The binder covers a surface of helices and loops on the enamine deaminase RidA from Amycolatopsis coloradensis. All structures and binding effects described here are computed predictions, and they may be mistaken.

Target sequence: MSLRHIDPEGLHPVPGVLSHAVVVPEAGLVYLSGQVAWNPAGELVGAGDHGRQAQQIVRNIDIALAAAGTDRSHVVKETIYIADYSPDVVQPIIDALRKGVTTPPPAQTIVGVATLYSPEFLLEIDIVATL

The starting design, an 85-residue minibinder, is the initial lead: SNFDFSKLSEDQLVRLANAFFNWQYADDPAIEAEAKERLEAVRAELGVEDDDTMGLTVLFYDDDGAAVDPDADNYELKVTYRKPQ

Structure prediction before any mutation:
């Protein structure tokens, strides 16, 4: 019945605002907050570069999933929010998400947005995974 | 696959985790290619399949115990992995 709220070491904390991961034990699922390209100190990585931001986001996703006891081969849904959208930025984002994963790709949504939390963030990715 | 990472020595686990990290998160194609070669060699040495390393995670900490970027020279490395059911 009880949810597990996880704020992993290695991710920039936002105390009182969000949990980076919430485990739903009875469902065998974990939900991640949308991940953006900040390092543990809350500094942007990859200014102006969707692909570089995707690499940092995937690292943040991997940290959160590991803390929940799972990994990117268990992702069942990903939602990709792209600021400053152009078709050319999509493939580097997908490449980062799939690197090292041999399982079939998850259910996916990609949508362009006007802005994210701050204009310097070009990319945000939500994840749902099985445990 | 279900490789049991607890069978590796600490040194073996650190070598595997570093090789995986350097490949997985490389931002330069030349660095990525070199890192992949090293990862494949370490994997072969240790008998670890390609898909077993996905559950490895490496965190870096400075002398004060604060999490830091992977490029820091003054850090303590902590390796975590998904354990078999």
């Amino acid at each position: 019945m009880s949810l597990r709220h996880i704020d992993p070491e290695g991710l920039h904390p936002v105390p009182g605002v969000l949990s980076h991961a919430v485990v739903v034990p009875e469902a065998g699922l974990v939900y991640l907050s949308g991940q953006v390209a900040w390092n543990p100190a809350g500094e942007l990585v990859g200014a102006g570069d969707h692909g570089r931001q995707a690499q940092q986001i995937v690292r943040n996703i991997d940290i959160a999933l590991a803390a929940a006891g799972t990994d990117r081969s268990h992702v069942v849904k990903e939602t990709i929010y792209i600021a400053d959208y152009s078709p050319d930025v999509v493939q580097p984002i997908i490449d980062a998400l799939r690197k090292g994963v041999t399982t079939p790709p998850p259910a996916q949504t990609i949508v362009g947005v006007a802005t994210l939390y701050s204009p310097e963030f070009l990319l945000e990715i939500d994840i749902v995974a099985t445990l | 696959s279900n490789f049991d990472f607890s069978k590796l020595s600490e040194d073996q686990l650190v070598r595997l985790a570093n090789a995986f990290f350097n490949w997985q998160y490389a931002d330069d194609p030349a660095i990525e290619a070199e890192a992949k070669e090293r990862l494949e060699a370490v994997r072969a040495e240790l008998g670890v399949e390609d898909d077993d390393t996905m559950g490895l995670t490496v965190l870096f900490y400075d002398d004060d115990g604060a999490a830091v970027d992977p490029d820091a020279d003054n850090y303590e490395l902590k390796v975590t992995y998904r354990k078999p059911q």

The first candidate carries the binder loop mutations Asp51 to Glu and Ala67 to Val, and the modelled complex seems about as tightly bound. Residue 51 only grazes target Thr102 in either form. Val67 extends alanine's contact with target Pro40 to Glu9 and Gly10, and binder Ala26 gains a backbone hydrogen bond to target Gln55. Neither mutation is retained.

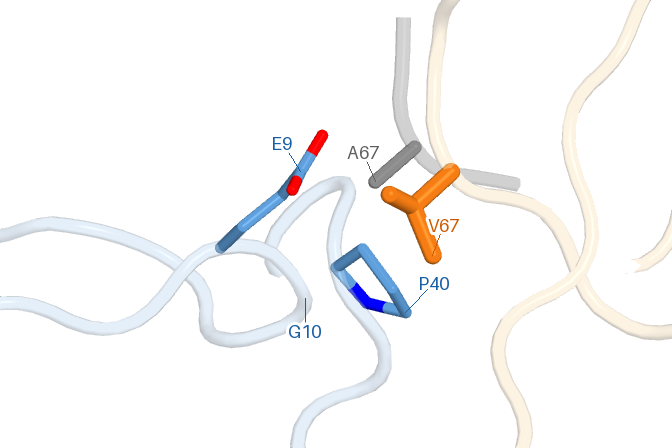
Ala67 to Val beside target Glu9, Gly10 and Pro40, with the old side chain gray, the new one orange and target residues blue. Each close-up shows one of several predicted models, with close polar atoms joined by dashes; some don't hold up in repeat predictions, and the text doesn't count them.

Phe21 to His with Pro70 to Ser is predicted to bind better than the current lead. In the first helix, His21 keeps phenylalanine's packing against target Arg59 and adds a hydrogen bond to it. Loop residue 70 makes no lasting target contact before or after, so the polar ring is the likelier contributor. Both mutations carry forward.

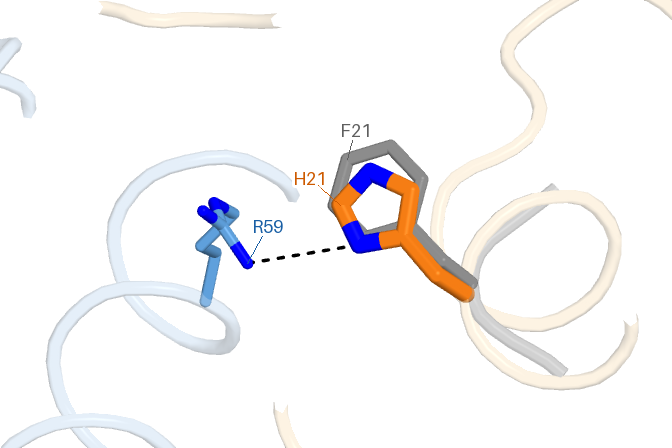
Phe21 to His beside target Arg59.

Thr57 to Val with Ala67 to Val likely makes a tighter binder, and both enter the lead. On the first strand, threonine meets target Ala66, whereas Val57 also packs against Asp62 and Ile63. Exchanging a hydroxyl for a methyl plausibly suits this largely nonpolar helical patch. Val67 again spreads across target Glu9, Gly10 and Pro40, while binder Tyr25 loses touch with target Val58. The earlier neutral result involving Val67 points tentatively to Val57.

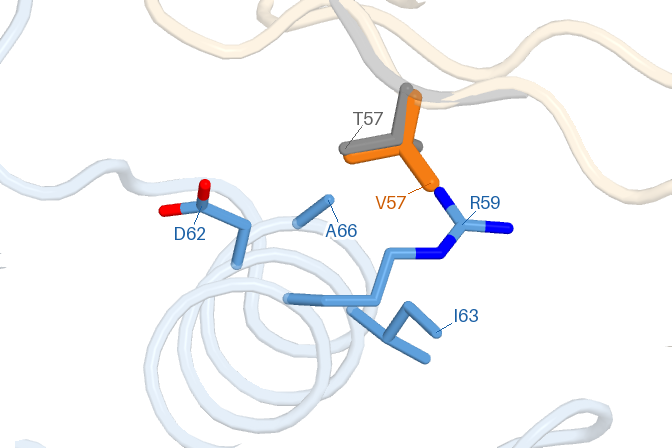
Thr57 to Val with target Arg59, Asp62, Ile63 and Ala66.

The predicted effect of Met54 to Leu with Gly55 to Pro is strongly unfavorable. In the lead's loop, Met54 lies against target Asp71, Arg72, Gly100 and Val101, and Gly55 skims target Ala66 and Asp71. The candidate has no reliable binding pose, so its contacts are unknown. Branched leucine may fit poorly, or proline may overconstrain the loop.

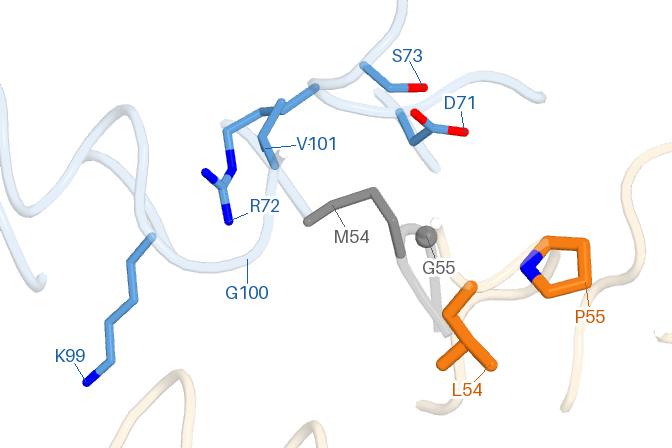
Met54 to Leu and Gly55 to Pro with target Asp71, Arg72, Ser73, Lys99, Gly100 and Val101.

When Glu32 to Arg and Met54 to Leu are introduced into the current lead, predicted binding declines sharply. Glu32, in the second helix, forms a salt bridge with target Lys99 that arginine cannot make. The binder again cannot be placed with confidence, which casts suspicion on the recurring Leu54.

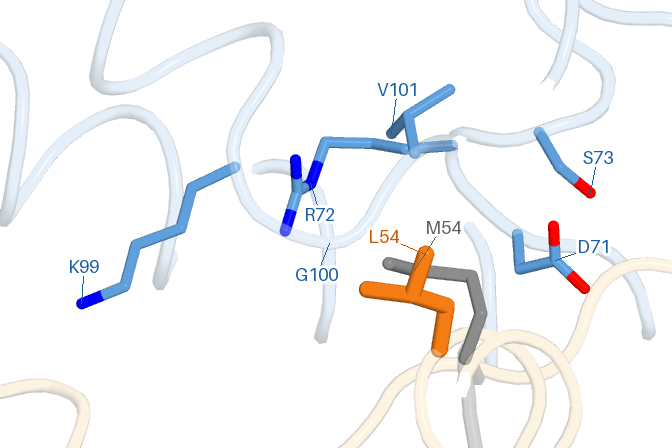
Met54 to Leu, laid onto the earlier design's pose, with target Asp71, Arg72, Ser73, Lys99, Gly100 and Val101.

With Tyr25 to His and Asp27 to Gln, the binder is expected to bind less tightly. Tyr25, in the first helix, packs against target Arg59 and Asp62 and hydrogen-bonds to the latter, while the shorter histidine retains only Arg59. In the following loop, Gln27 trades aspartate's salt bridge with target Arg52 for a neutral hydrogen bond and packing. Either change could be costly.

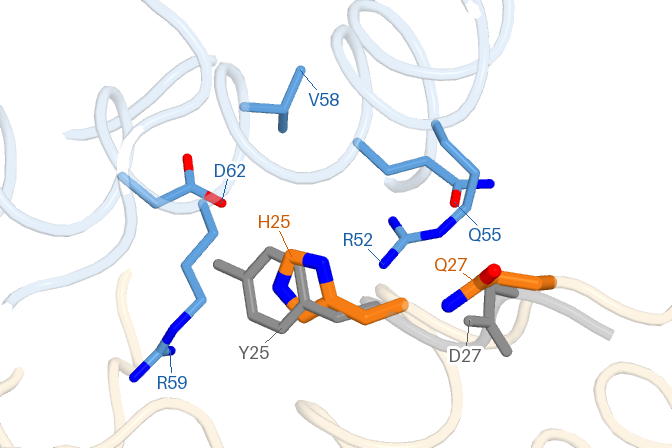
Tyr25 to His and Asp27 to Gln with target Arg52, Gln55, Val58, Arg59 and Asp62.

With Met54 to Phe and Asp69 to Ile, the modelled complex seems far more loosely bound, and its arrangement is uncertain. A rigid ring may not fit where flexible methionine does. Isoleucine also cannot reproduce the side-chain hydrogen bonding available to loop residue Asp69, which bonds to target Asn39.

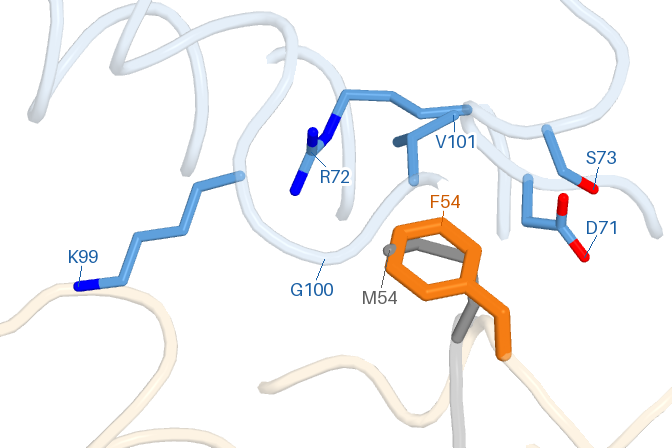
Met54 to Phe with target Asp71, Arg72, Ser73, Lys99, Gly100 and Val101.

Asp27 to Ser with Asp69 to His presumably leaves the binder inferior to the current lead in predicted binding. Ser27 gives up the salt bridge to target Arg52. His69 exchanges the hydrogen bond to target Asn39 for bonds to Gln56 and the Gly10 backbone, and packs against Asn39, Pro40 and Arg59. Binder Arg82 also bonds to target His74. The added contacts apparently do not offset the lost acidic groups.

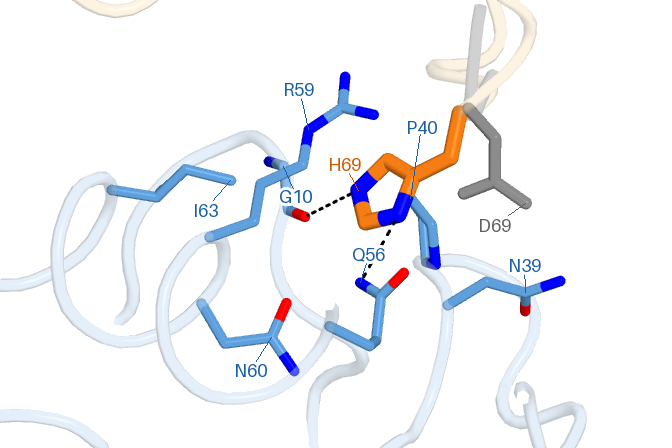
Asp69 to His with target Gly10, Asn39, Pro40, Gln56, Arg59, Asn60 and Ile63.

Val57 to Ser with Asp69 to Ser is predicted to give a much looser binder. Small, polar Ser57 scarcely reaches target Asp62, Ile63 and Ala66, and neighboring binder Val58 loses its backbone hydrogen bond to target Arg59. Ser69 touches target Asn39 but no longer bonds to it. Strand packing appears important, although the two effects cannot be separated.

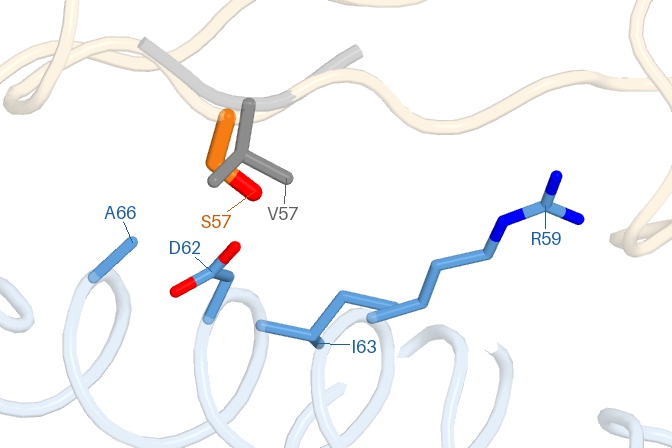
Val57 to Ser with target Arg59, Asp62, Ile63 and Ala66.

For Gln24 to Tyr with Asp51 to Ile, the computed effect is strongly unfavorable. Tyr24, in the first helix, preserves glutamine's hydrogen bonds to target Arg72 and Lys99 and adds packing against Arg72. However, binder Trp23 loses its packing with target Gly100, and binder Glu32 its packing with target Lys99. Ile51 leaves target Thr102. The bulky ring may displace its neighbors, but the contacts only partly explain so large a decline.

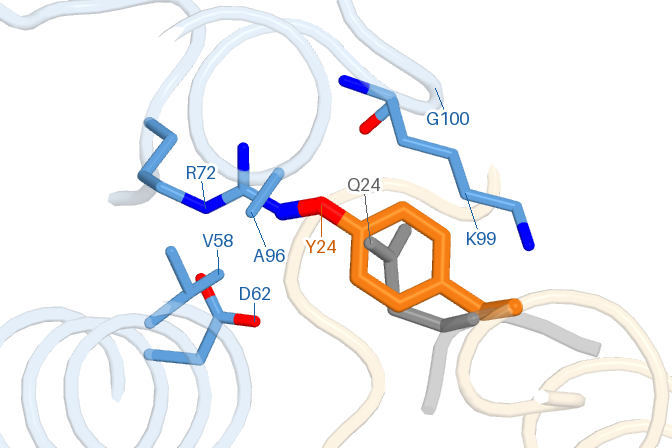
Gln24 to Tyr with target Val58, Asp62, Arg72, Ala96, Lys99 and Gly100.

When Tyr25 to Phe and Arg82 to Gln are introduced, predicted binding falls steeply. Lacking the hydroxyl, Phe25 keeps target Arg59 but loses Asp62. Near the binder's C-terminus, residue 82 shifts from target His74 to Gly69 and Thr70. Binder Gln24 and Glu32 lose contacts with target Lys99, while binder Ala26 gains a backbone bond to target Gln55. The hydroxyl may help hold the helix in position.

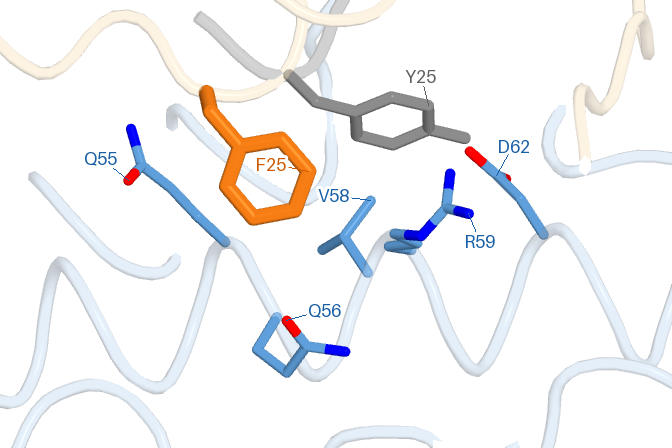
Tyr25 to Phe with target Gln55, Gln56, Val58, Arg59 and Asp62.

With Tyr25 to His and Arg82 to Gly, weaker binding is expected. His25 again keeps only target Arg59. Gly82 has no side chain to rest against target His74 and merely brushes Ala66, Gly69 and Thr70. Every replacement of Tyr25 loses the bond to target Asp62, which suggests that both length and hydroxyl matter, though each comes with another mutation.

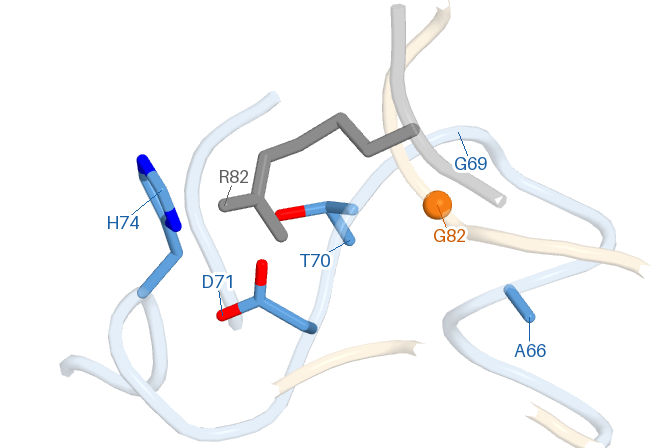
Arg82 to Gly with target Ala66, Gly69, Thr70, Asp71 and His74.

With Glu32 to Arg and Asp69 to Glu, the modelled complex seems more loosely bound. Arg32 puts a positive charge beside target Lys99 in place of a salt bridge, and binder Gln24 loses a backbone bond to that lysine. The longer Glu69 leaves target Asn39 for a salt bridge with Arg59. Repulsion is a plausible cause. Because Arg32 permits a defined pose here, Leu54 looks more responsible for their earlier joint collapse.

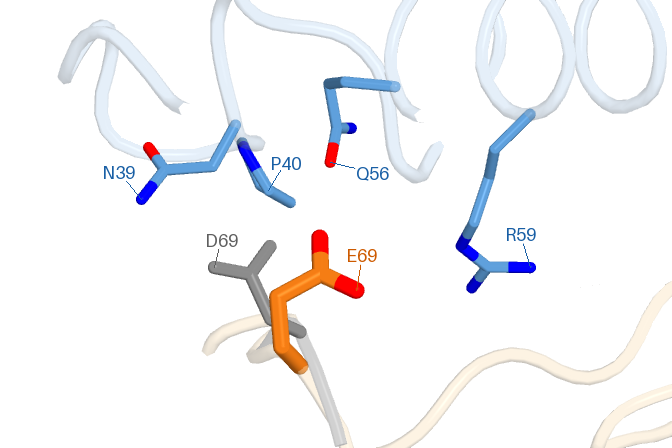
Asp69 to Glu with target Asn39, Pro40, Gln56 and Arg59.

Gln24 to Ile with Thr53 to Leu is predicted to make the binder superior to the current lead, and both are kept. Ile24 packs against target Lys99 but gives up glutamine's hydrogen bonds to Lys99 and Arg72. Loop residue 53 has no persistent target contact in either form, and binder Arg82 gains a hydrogen bond to target His74. These contacts do not clearly explain the gain.

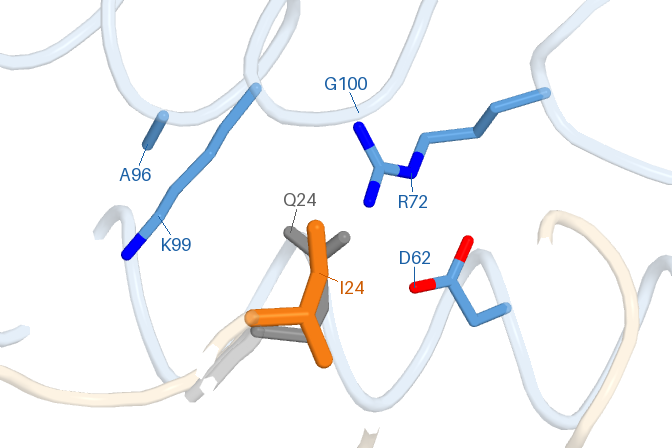
Gln24 to Ile with target Asp62, Arg72, Ala96, Lys99 and Gly100.

Ile24 to Gln with Leu77 to Ile likely makes the binder neither tighter nor looser, and the lead stands. Gln24 recovers hydrogen bonds to target Arg72 and the Lys99 backbone, while residue 77, on the second strand, stays clear of the target. Position 24 seems to accept either side chain, so the preceding gain may come indirectly from Leu53.

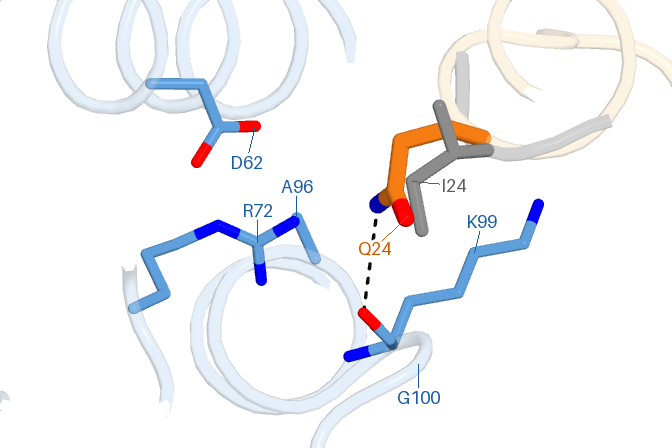
Ile24 to Gln with target Asp62, Arg72, Ala96, Lys99 and Gly100.

The predicted effect of Asp51 to Glu with Thr80 to Met is favorable, and both are adopted. On the second strand, threonine hardly reaches target Ala66, whereas the longer, nonpolar Met80 packs against both Ile63 and Ala66. Binder Asp69 adds contact with target Pro40. Glu51 still only grazes target Thr102 and belonged to an earlier neutral pair, so Met80 is the likelier contributor.

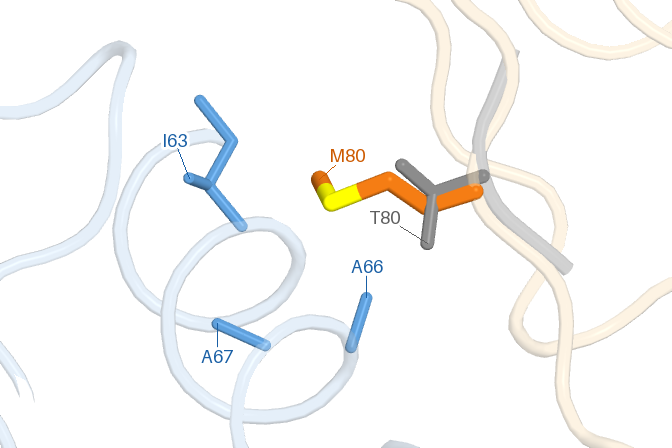
Thr80 to Met with target Ile63, Ala66 and Ala67.

This candidate is the best overall, with a confidently modelled interface and far better predicted binding than the starting design. It carries His21, Ile24, Glu51, Leu53, Val57, Val67, Ser70 and Met80.

Final sequence: SNFDFSKLSEDQLVRLANAFHNWIYADDPAIEAEAKERLEAVRAELGVEDEDLMGLVVLFYDDDGAVVDSDADNYELKVMYRKPQ

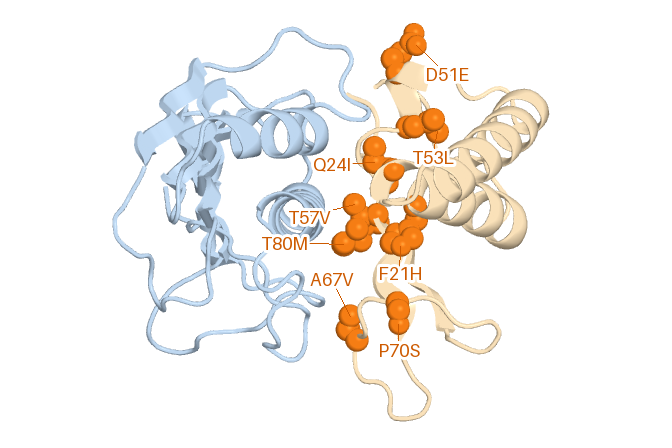
The final complex, with the target pale blue, the binder pale orange and side chains that differ from the start as orange spheres.

The predictions favor nonpolar packing against target Ile63 and Ala66, supplied by binder Val57 and Met80, with Leu59 also meeting Ile63. They favor flexible Met54 beside target Asp71, Arg72, Gly100 and Val101. Polar partners surround this core: binder Tyr25 bonds to target Asp62, Glu32 pairs with target Lys99, and His21 and Asp69 engage target Arg59. Binder Arg82 reaches target Asp71 and His74. Binder Trp23, Val58, Tyr61 and Lys78 also contribute contacts but are never varied.

With the caveat that all mutations come in pairs, the predictions argue against leucine or phenylalanine at binder position 54, serine at 57, tyrosine at 24 and a positive charge at 32. They also favor leaving Tyr25, Asp27, Asp69 and Arg82 unchanged.